# Fitting a nanobody to a helical surface

How do you grip a helical surface where charged and greasy side chains sit side by side? Arginine, lysine and acidic residues need polar partners if they are to give up their water, while the leucines and threonines among them offer small patches of hydrocarbon to cover. That is the problem posed by our target, a DUF2508 domain-containing protein from Clostridia.

The target sequence, which may be one domain of the protein, is: MADMMELSVQYRTVGIKCRKRLTELERLLRDDDFSLNEYELKREITMLTAMTRDCIATSNYLKSYFERRQQLESIRRKEAGI

Our binder is a nanobody of 123 residues, and it starts as: QVQLVESGGGLAQAGGSLRLSCAASGRTDDIYAMAWFRQPPGKEREFVAAGSVLTDSTYYADSVKGRFTISRDNAKNTVYLQMNSLKPEDTAVYYCAAKDYYISSSPNDYDYWGQGTQVTVSS

Modelled complex:
Amino acid sequence: MADMMELSVQYRTVGIKCRKRLTELERLLRDDDFSLNEYELKREITMLTAMTRDCIATSNYLKSYFERRQQLESIRRKEAGI
Amino acid sequence: QVQLVESGGGLAQAGGSLRLSCAASGRTDDIYAMAWFRQPPGKEREFVAAGSVLTDSTYYADSVKGRFTISRDNAKNTVYLQMNSLKPEDTAVYYCAAKDYYISSSPNDYDYWGQGTQVTVSS
């Protein structure tokens, strides 16, 4: 249980870092002030978009699963009178 | 598989304000960018504003900077265009568009389009 929540936080952290990098790359693409090939910049943005979505979705899944397990254990304890 | 529906168009006086909305439905999970384009009478469709649904990045055509603001409500899958200090040259059909990757000012890069909403600004 705790391992899944810890993994959820790790995926969210990576997702946030990817989002920060996305913001920087989009600024470079918009300003037309970059040393990189425009094609390579668009490709990197595409990859980071996919990574950001995957990390956030995985984080949400792990958190949901952990919270459901805690909810079920709370119900069992309440029914047992603990 | 994405449907876009614009609303909020209409008639305004010069100097006035309007707020356009674009609601996205269907398979919206993959949408990265949402944008506003406009087509003035007898002219080509032109870029107005764009934003990311994942980042805070926003971009504006020079002709609307400082007057128009793009914003979003991710819970409603809706993007807005707040149009202030309207001018007669803002008269156009306004289109909402969406794409799966990076923000672009080119209409050819957008995969999904709304039906358009008429904005008319009288002097």

Every structure and binding effect here is inferred by computation, and none is observed. A script chooses the mutations, and each trial applies them to the best design so far, which we call the template. Residues are numbered sequentially along each chain, without an antibody numbering scheme, and the nanobody's binding loops are CDR1, CDR2 and CDR3.

## The three binding loops

In trial 1, it is L54Y in CDR2 and Y102F in CDR3 that we evaluate, and the result is predicted to be a looser binder than the starting design. One mutation adds an aromatic ring, and the other takes a hydroxyl off one. Neither design can be placed reliably on the target, so we have no contacts to explain the difference. The starting design remains the template.

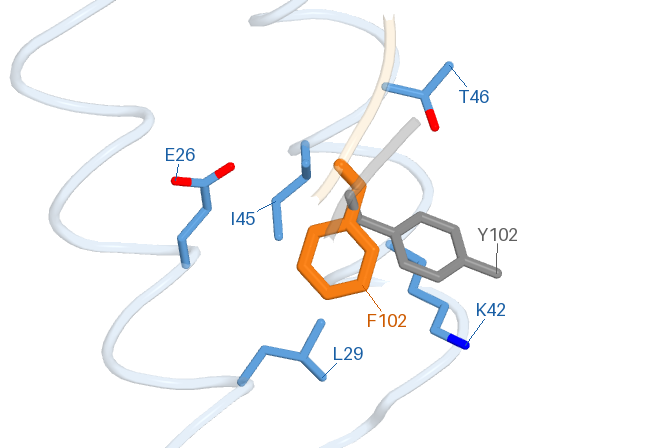
Binder mutation Y102F near target E26, L29, K42, I45 and T46, with the old side chain in gray, the new one in orange and the target's residues in blue. Each close-up shows one of several predicted models, with close polar atoms joined by dashes; the discussion ignores those that don't recur across predictions.

Trial 2 brings D29Y to CDR1, and the binder is now expected to bind the target more readily. We also have a credible pose, in which binder Y29 lies against target R53 and makes a backbone hydrogen bond with it. You might expect an aspartate to be the better neighbor for an arginine, but a ring offers a broad face for that long, flat-tipped side chain to rest on, which may be the advantage. D29Y goes into the template.

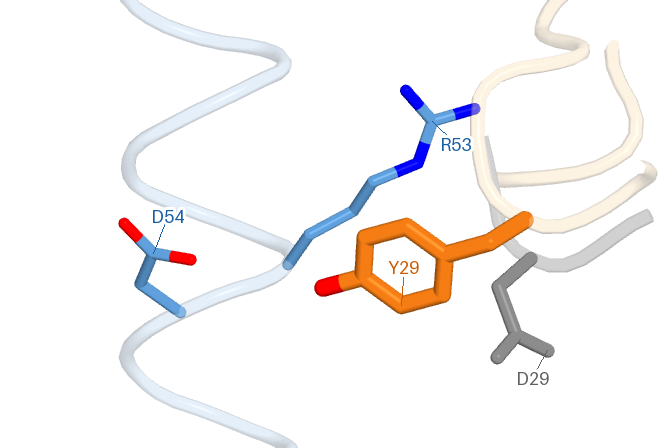
Binder mutation D29Y beside target R53 and D54.

As for trial 3, with Y32S in CDR1 and Y59F in CDR2, the binder ends up binding far better in the prediction. Binder Y32 covers target L22, E26 and T49 and hydrogen bonds to E26, whereas the small serine only grazes T49 and R53. Binder Y59 rests on target R30 and hydrogen bonds to the backbone of E26. Phenylalanine gives up that bond and lies against both L29 and R30.

The other contacts shift too. Binder Y29 gains a hydrogen bond to target D54 and a contact with A57, and binder S57 meets target E26. Binder D30 and I31 lose their backbone hydrogen bonds to target R53, and binder Y102 leaves target L29. The loops seem to reseat themselves, though we cannot divide the credit between the mutations. Both are carried forward.

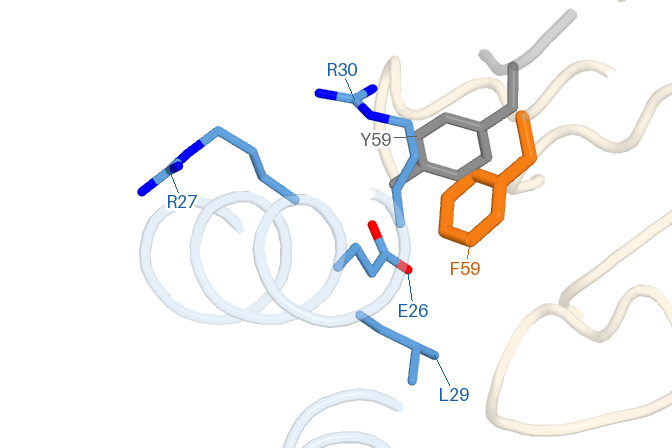
Binder mutation Y59F among target E26, R27, L29 and R30.

## CDR2 and its neighboring loops

With F59Y in CDR2 and I103Y in CDR3, the binder of trial 4 is predicted to hold the target far less firmly. In the template, binder F59 covers target L29 and R30, and binder I103 just brushes L29. The variant has no dependable pose. Added hydroxyls and bulk may be unwelcome around that leucine, but either mutation could be responsible, and we keep neither.

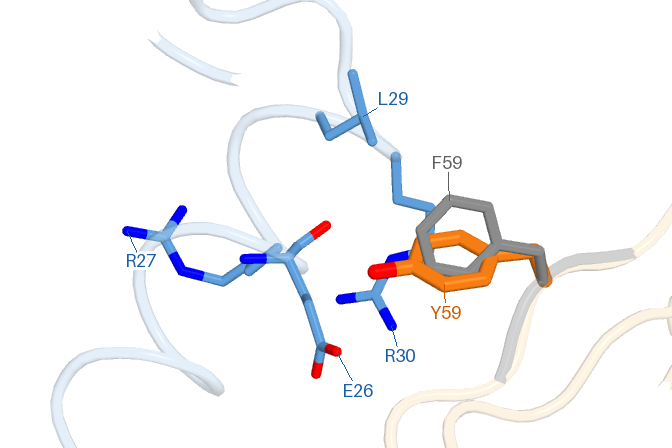
Binder mutation F59Y, laid onto the template's pose, with target E26, R27, L29 and R30.

For the L54Q variant of trial 5, the modelled interface binds about as well as the template's. Binder L54, in CDR2, nestles among target L22, T49, T52 and R53. Glutamine keeps only the R53 contact but adds a backbone hydrogen bond to target R19, while binder S52 gains a hydrogen bond to target E26. Polar bonds appear to make up for the lost packing. The template keeps its leucine.

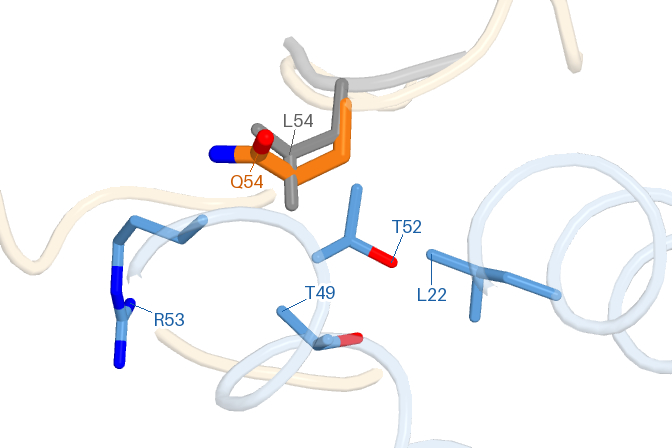
Binder mutation L54Q among target L22, T49, T52 and R53.

Next, note T55G in CDR2 with Y101I in CDR3, trial 6: the pair greatly weakens predicted affinity. In the template, binder T55 touches target L22 and hydrogen bonds to E26, while binder Y101 lies across target T46 and T49. Glycine has no side chain to do threonine's work, and isoleucine puts a short, branched shape where the ring sits. Either could explain why the variant finds no clear placement, and both are dropped.

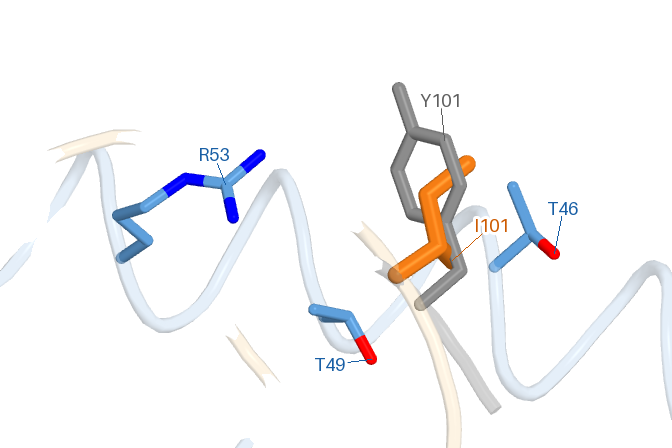
Binder mutation Y101I, laid onto the template's pose, with target T46, T49 and R53.

In trial 7, it is F59L alone that we test, and the computed result is a much looser binder. This CDR2 leucine still reaches target R30 but loses L29. Binder Y102 picks up that target leucine, and the salt bridge from binder D100 to target R53 disappears. Since phenylalanine and leucine are both hydrophobic, the reach and flat shape of the ring probably matter here. F59 stays.

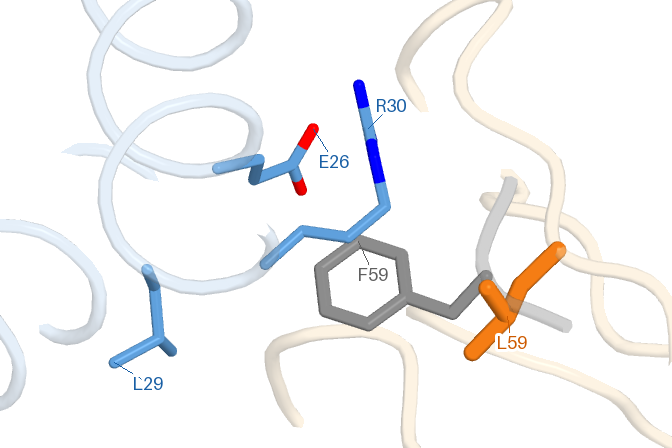
Binder mutation F59L beside target E26, L29 and R30.

Trial 8 puts I31W into CDR1, and the binder is now predicted to bind less readily. Either side chain only skims target R53, so the local contacts explain little. Farther away, binder T55 gains target T23, but binder Y29 loses its hydrogen bond to target D54, and binder L54 and F59 come off target R53 and L29, respectively. Perhaps the bulky indole nudges the whole binder out of position. The template is unchanged.

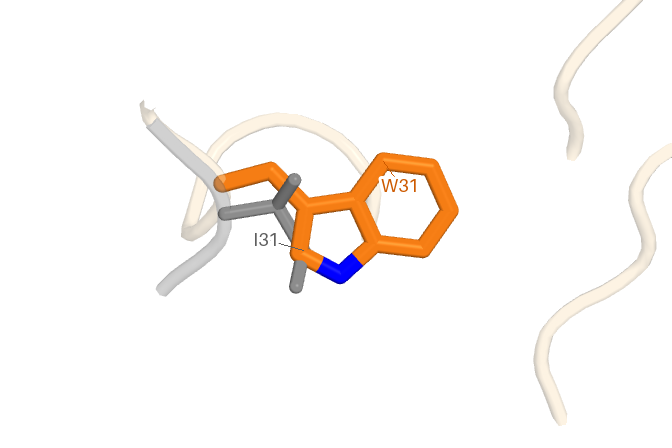
Binder mutation I31W, with no target residue near enough to be drawn.

As for L54D in trial 9, the binder ends up with far worse computed binding. The CDR2 leucine's contacts with target L22, T49, T52 and R53 give way to a pose too uncertain to read. Glutamine is tolerated here, so polarity alone is an unlikely cause. More plausibly, aspartate is too short to pack well and holds a charge where shedding water is costly. We set it aside.

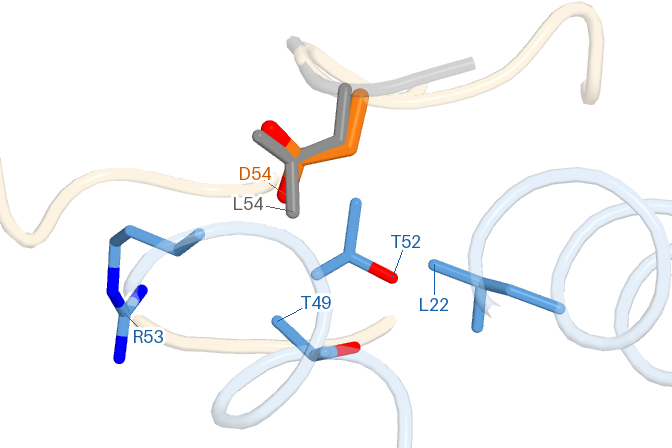
Binder mutation L54D, laid onto the template's pose, with target L22, T49, T52 and R53.

## The target helix from K42 to A57, and the surface beside it

With Y29D in CDR1 and Y102H in CDR3, the binder of trial 10 is expected to hold the target much less firmly. In the template, binder Y29 lies on target R53 and A57 and hydrogen bonds to D54, while binder Y102 rests on target K42 and I45. The variant replaces tyrosines at both ends of this stretch and has no trustworthy pose. That fits trial 2, though the histidine's share is unknown. Both tyrosines stay.

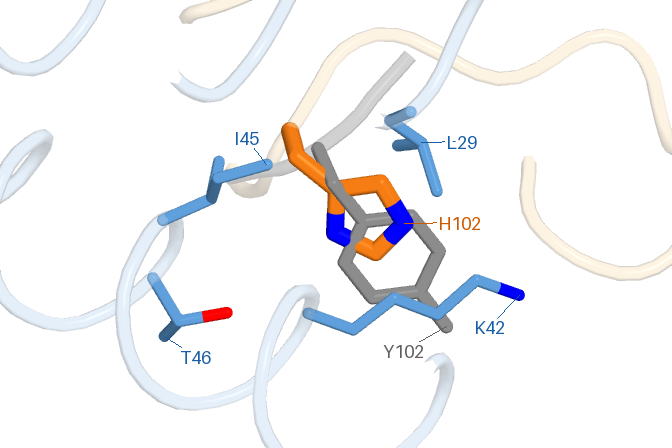
Binder mutation Y102H near target L29, K42, I45 and T46.

For the Y29S and F59Y variant of trial 11, the interface is predicted to bind worse. In CDR1, serine makes a backbone hydrogen bond to target R53 but loses the ring's packing and the bond to D54. In CDR2, tyrosine keeps target R30 but not L29, and binder L54 also slips off target R53. Thinner packing at both sites is a reasonable explanation, and the pair is not kept.

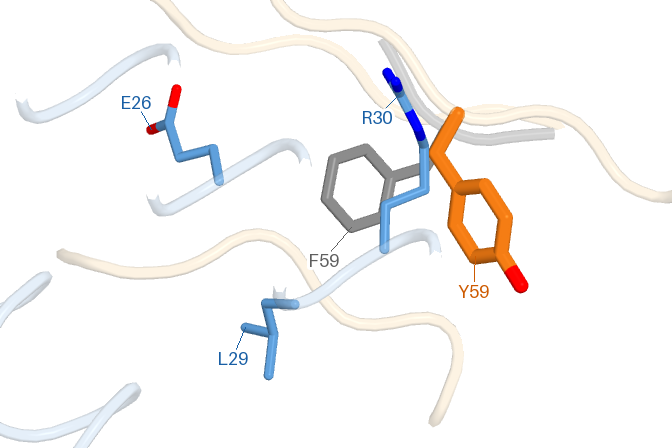
Binder mutation F59Y beside target E26, L29 and R30.

Now note Y101L in CDR3, trial 12: it sharply weakens computed affinity. Where tyrosine lies against target T46 and T49, leucine hardly reaches them. Binder D100 loses its salt bridge to target R53, and binder Y102 loses target I45. New backbone hydrogen bonds from binder Y29 and D30 to target R53, and a hydrogen bond from binder S52 to target E26, apparently do not compensate. Leucine may be too short to engage those threonines, and the template stands.

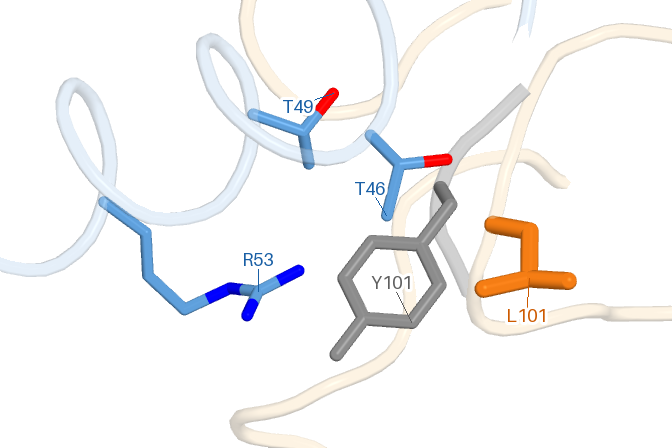
Binder mutation Y101L beside target T46, T49 and R53.

In trial 13, it is D30W in CDR1 and T55H in CDR2 that we examine, and the prediction is a far looser binder. Binder D30 has only a glancing contact with target R53 in the template, while binder T55 sits against target L22 and hydrogen bonds to E26. The larger rings may not fit, but without a reliable pose we cannot tell which matters. Neither is retained.

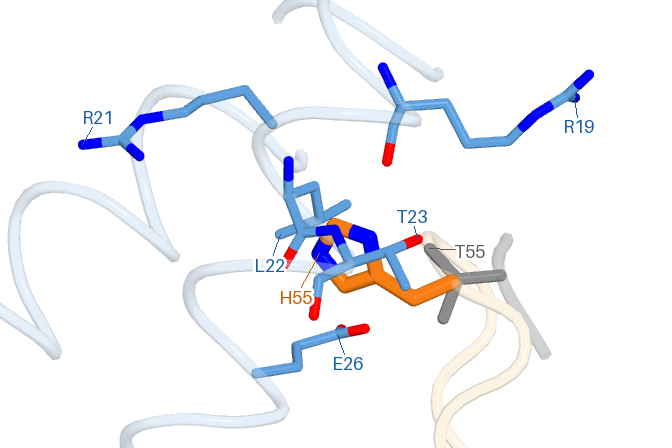
Binder mutation T55H, laid onto the template's pose, with target R19, R21, L22, T23 and E26.

Trial 14 brings Y101S and Y102E to CDR3, and the binder is now expected to bind far less readily. Together, the template's tyrosines cover target K42, I45, T46 and T49. Glutamate could in principle pair with that lysine, but no convincing pose emerges. Losing so much packing surface at once is a likely cause, and we stay with the template.

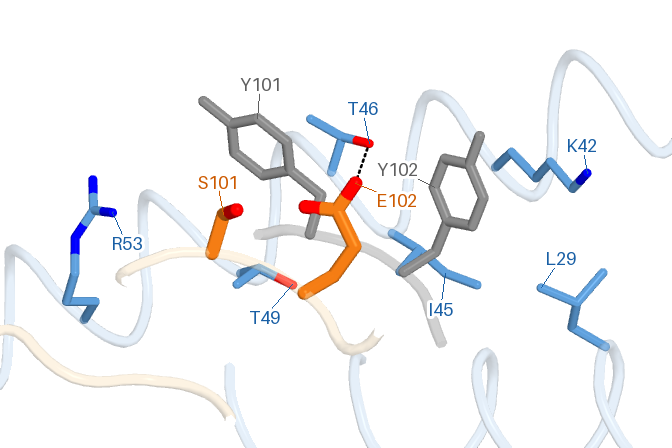
Binder mutations Y101S and Y102E near target L29, K42, I45, T46, T49 and R53.

## Around target T49 and R53

As for D30T and S32G, both in CDR1, the binder of trial 15 ends up binding worse in the model. Binder T30 grazes target R53 just as the aspartate does, and glycine loses serine's light touch on target T49 and R53. Binder S52 and T55 gain contacts with target E26, but binder Y29 leaves target A57, and binder D100 loses its salt bridge to target R53. These peripheral positions may act by shaping the loop. Both mutations are discarded.

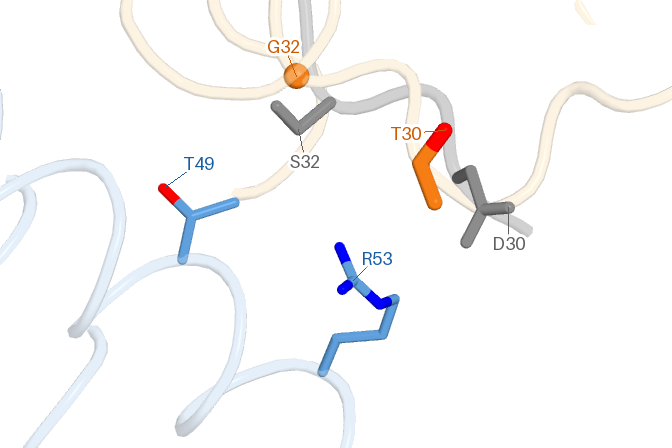
Binder mutations D30T and S32G near target T49 and R53.

With L54P and F59L in CDR2, the binder of trial 16 is predicted to hold the target far less firmly. In the template, binder L54 contacts target L22, T49, T52 and R53, and binder F59 contacts target L29 and R30. The variant cannot be placed with confidence. Proline may strain the loop, but F59L is damaging by itself, so we cannot assign proline a cost. The template stays as it is.

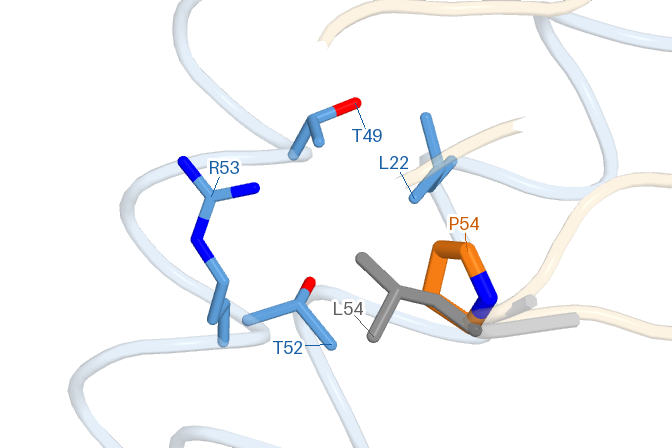
Binder mutation L54P, laid onto the template's pose, with target L22, T49, T52 and R53.

For the L54Q and Y101K variant of trial 17, the interface is predicted to bind better. In CDR2, glutamine gives up target L22 and T49, keeps T52 and R53, and makes a backbone hydrogen bond to R19. In CDR3, lysine keeps target T46 and trades packing on T49 for a backbone hydrogen bond. Binder S52 and I103 gain contacts with target E26, while binder Y29 loses target A57 and binder D100 loses its salt bridge to target R53.

Since L54Q alone changes little, the gain points to lysine, at least alongside Q54. Its long, flexible chain may reach the threonines in a way that leucine cannot. Both mutations are carried forward.

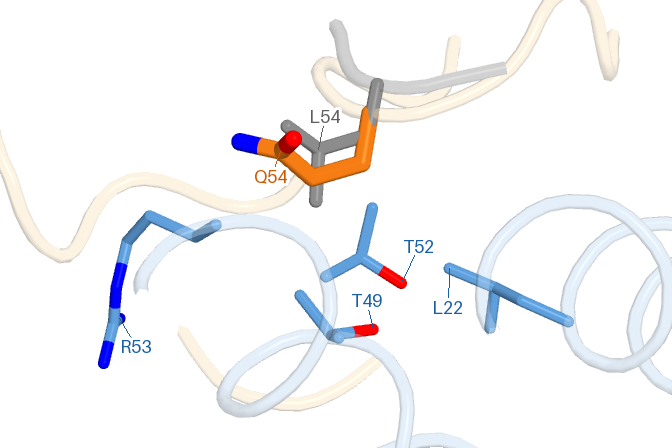
Binder mutation L54Q with target L22, T49, T52 and R53.

## The whole interface

The best design overall is that of trial 17, carrying D29Y, Y32S, L54Q, Y59F and Y101K. It is predicted to bind far better than the start, with a confidently modelled interface.

Its sequence is: QVQLVESGGGLAQAGGSLRLSCAASGRTYDISAMAWFRQPPGKEREFVAAGSVQTDSTFYADSVKGRFTISRDNAKNTVYLQMNSLKPEDTAVYYCAAKDKYISSSPNDYDYWGQGTQVTVSS

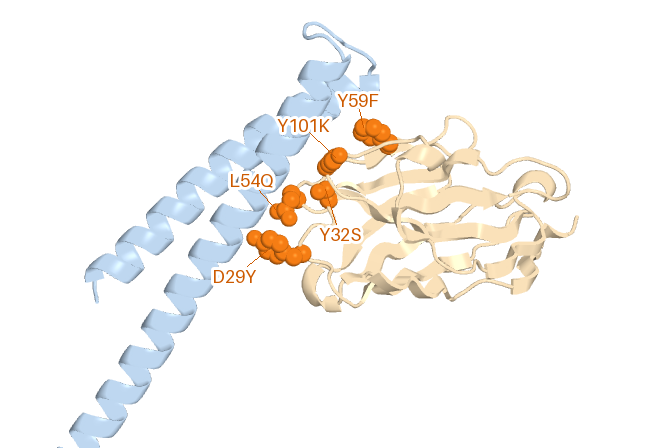
The final complex, with the target in pale blue, the binder in pale orange and the side chains that differ from the start as orange spheres.

So what does this target want? The predictions favor aromatic rings against its long basic side chains and their neighbors. Binder Y29 lies on target R53 and hydrogen bonds to D54, binder F59 covers target L29 and R30, and binder Y102 covers target K42 and I45, though that last ring is never tested alone.

Between the rings, they favor polar partners. Binder S52, T55 and S57 hydrogen bond to target E26, binder T58 makes a backbone hydrogen bond to target R30, and binder D30 pairs with target R53. Binder position 54 accepts leucine or glutamine against target R53, and binder position 101 seems to need enough reach for target T46 and T49, with lysine preferred alongside Q54. A small serine at binder position 32 does well together with F59.

The predictions argue against aspartate at binder positions 29 and 54, leucine at 59 and 101, and tryptophan at 31. Across this surface, they favor side chains with the length and shape to stay packed while nearby polar groups meet the target's charges.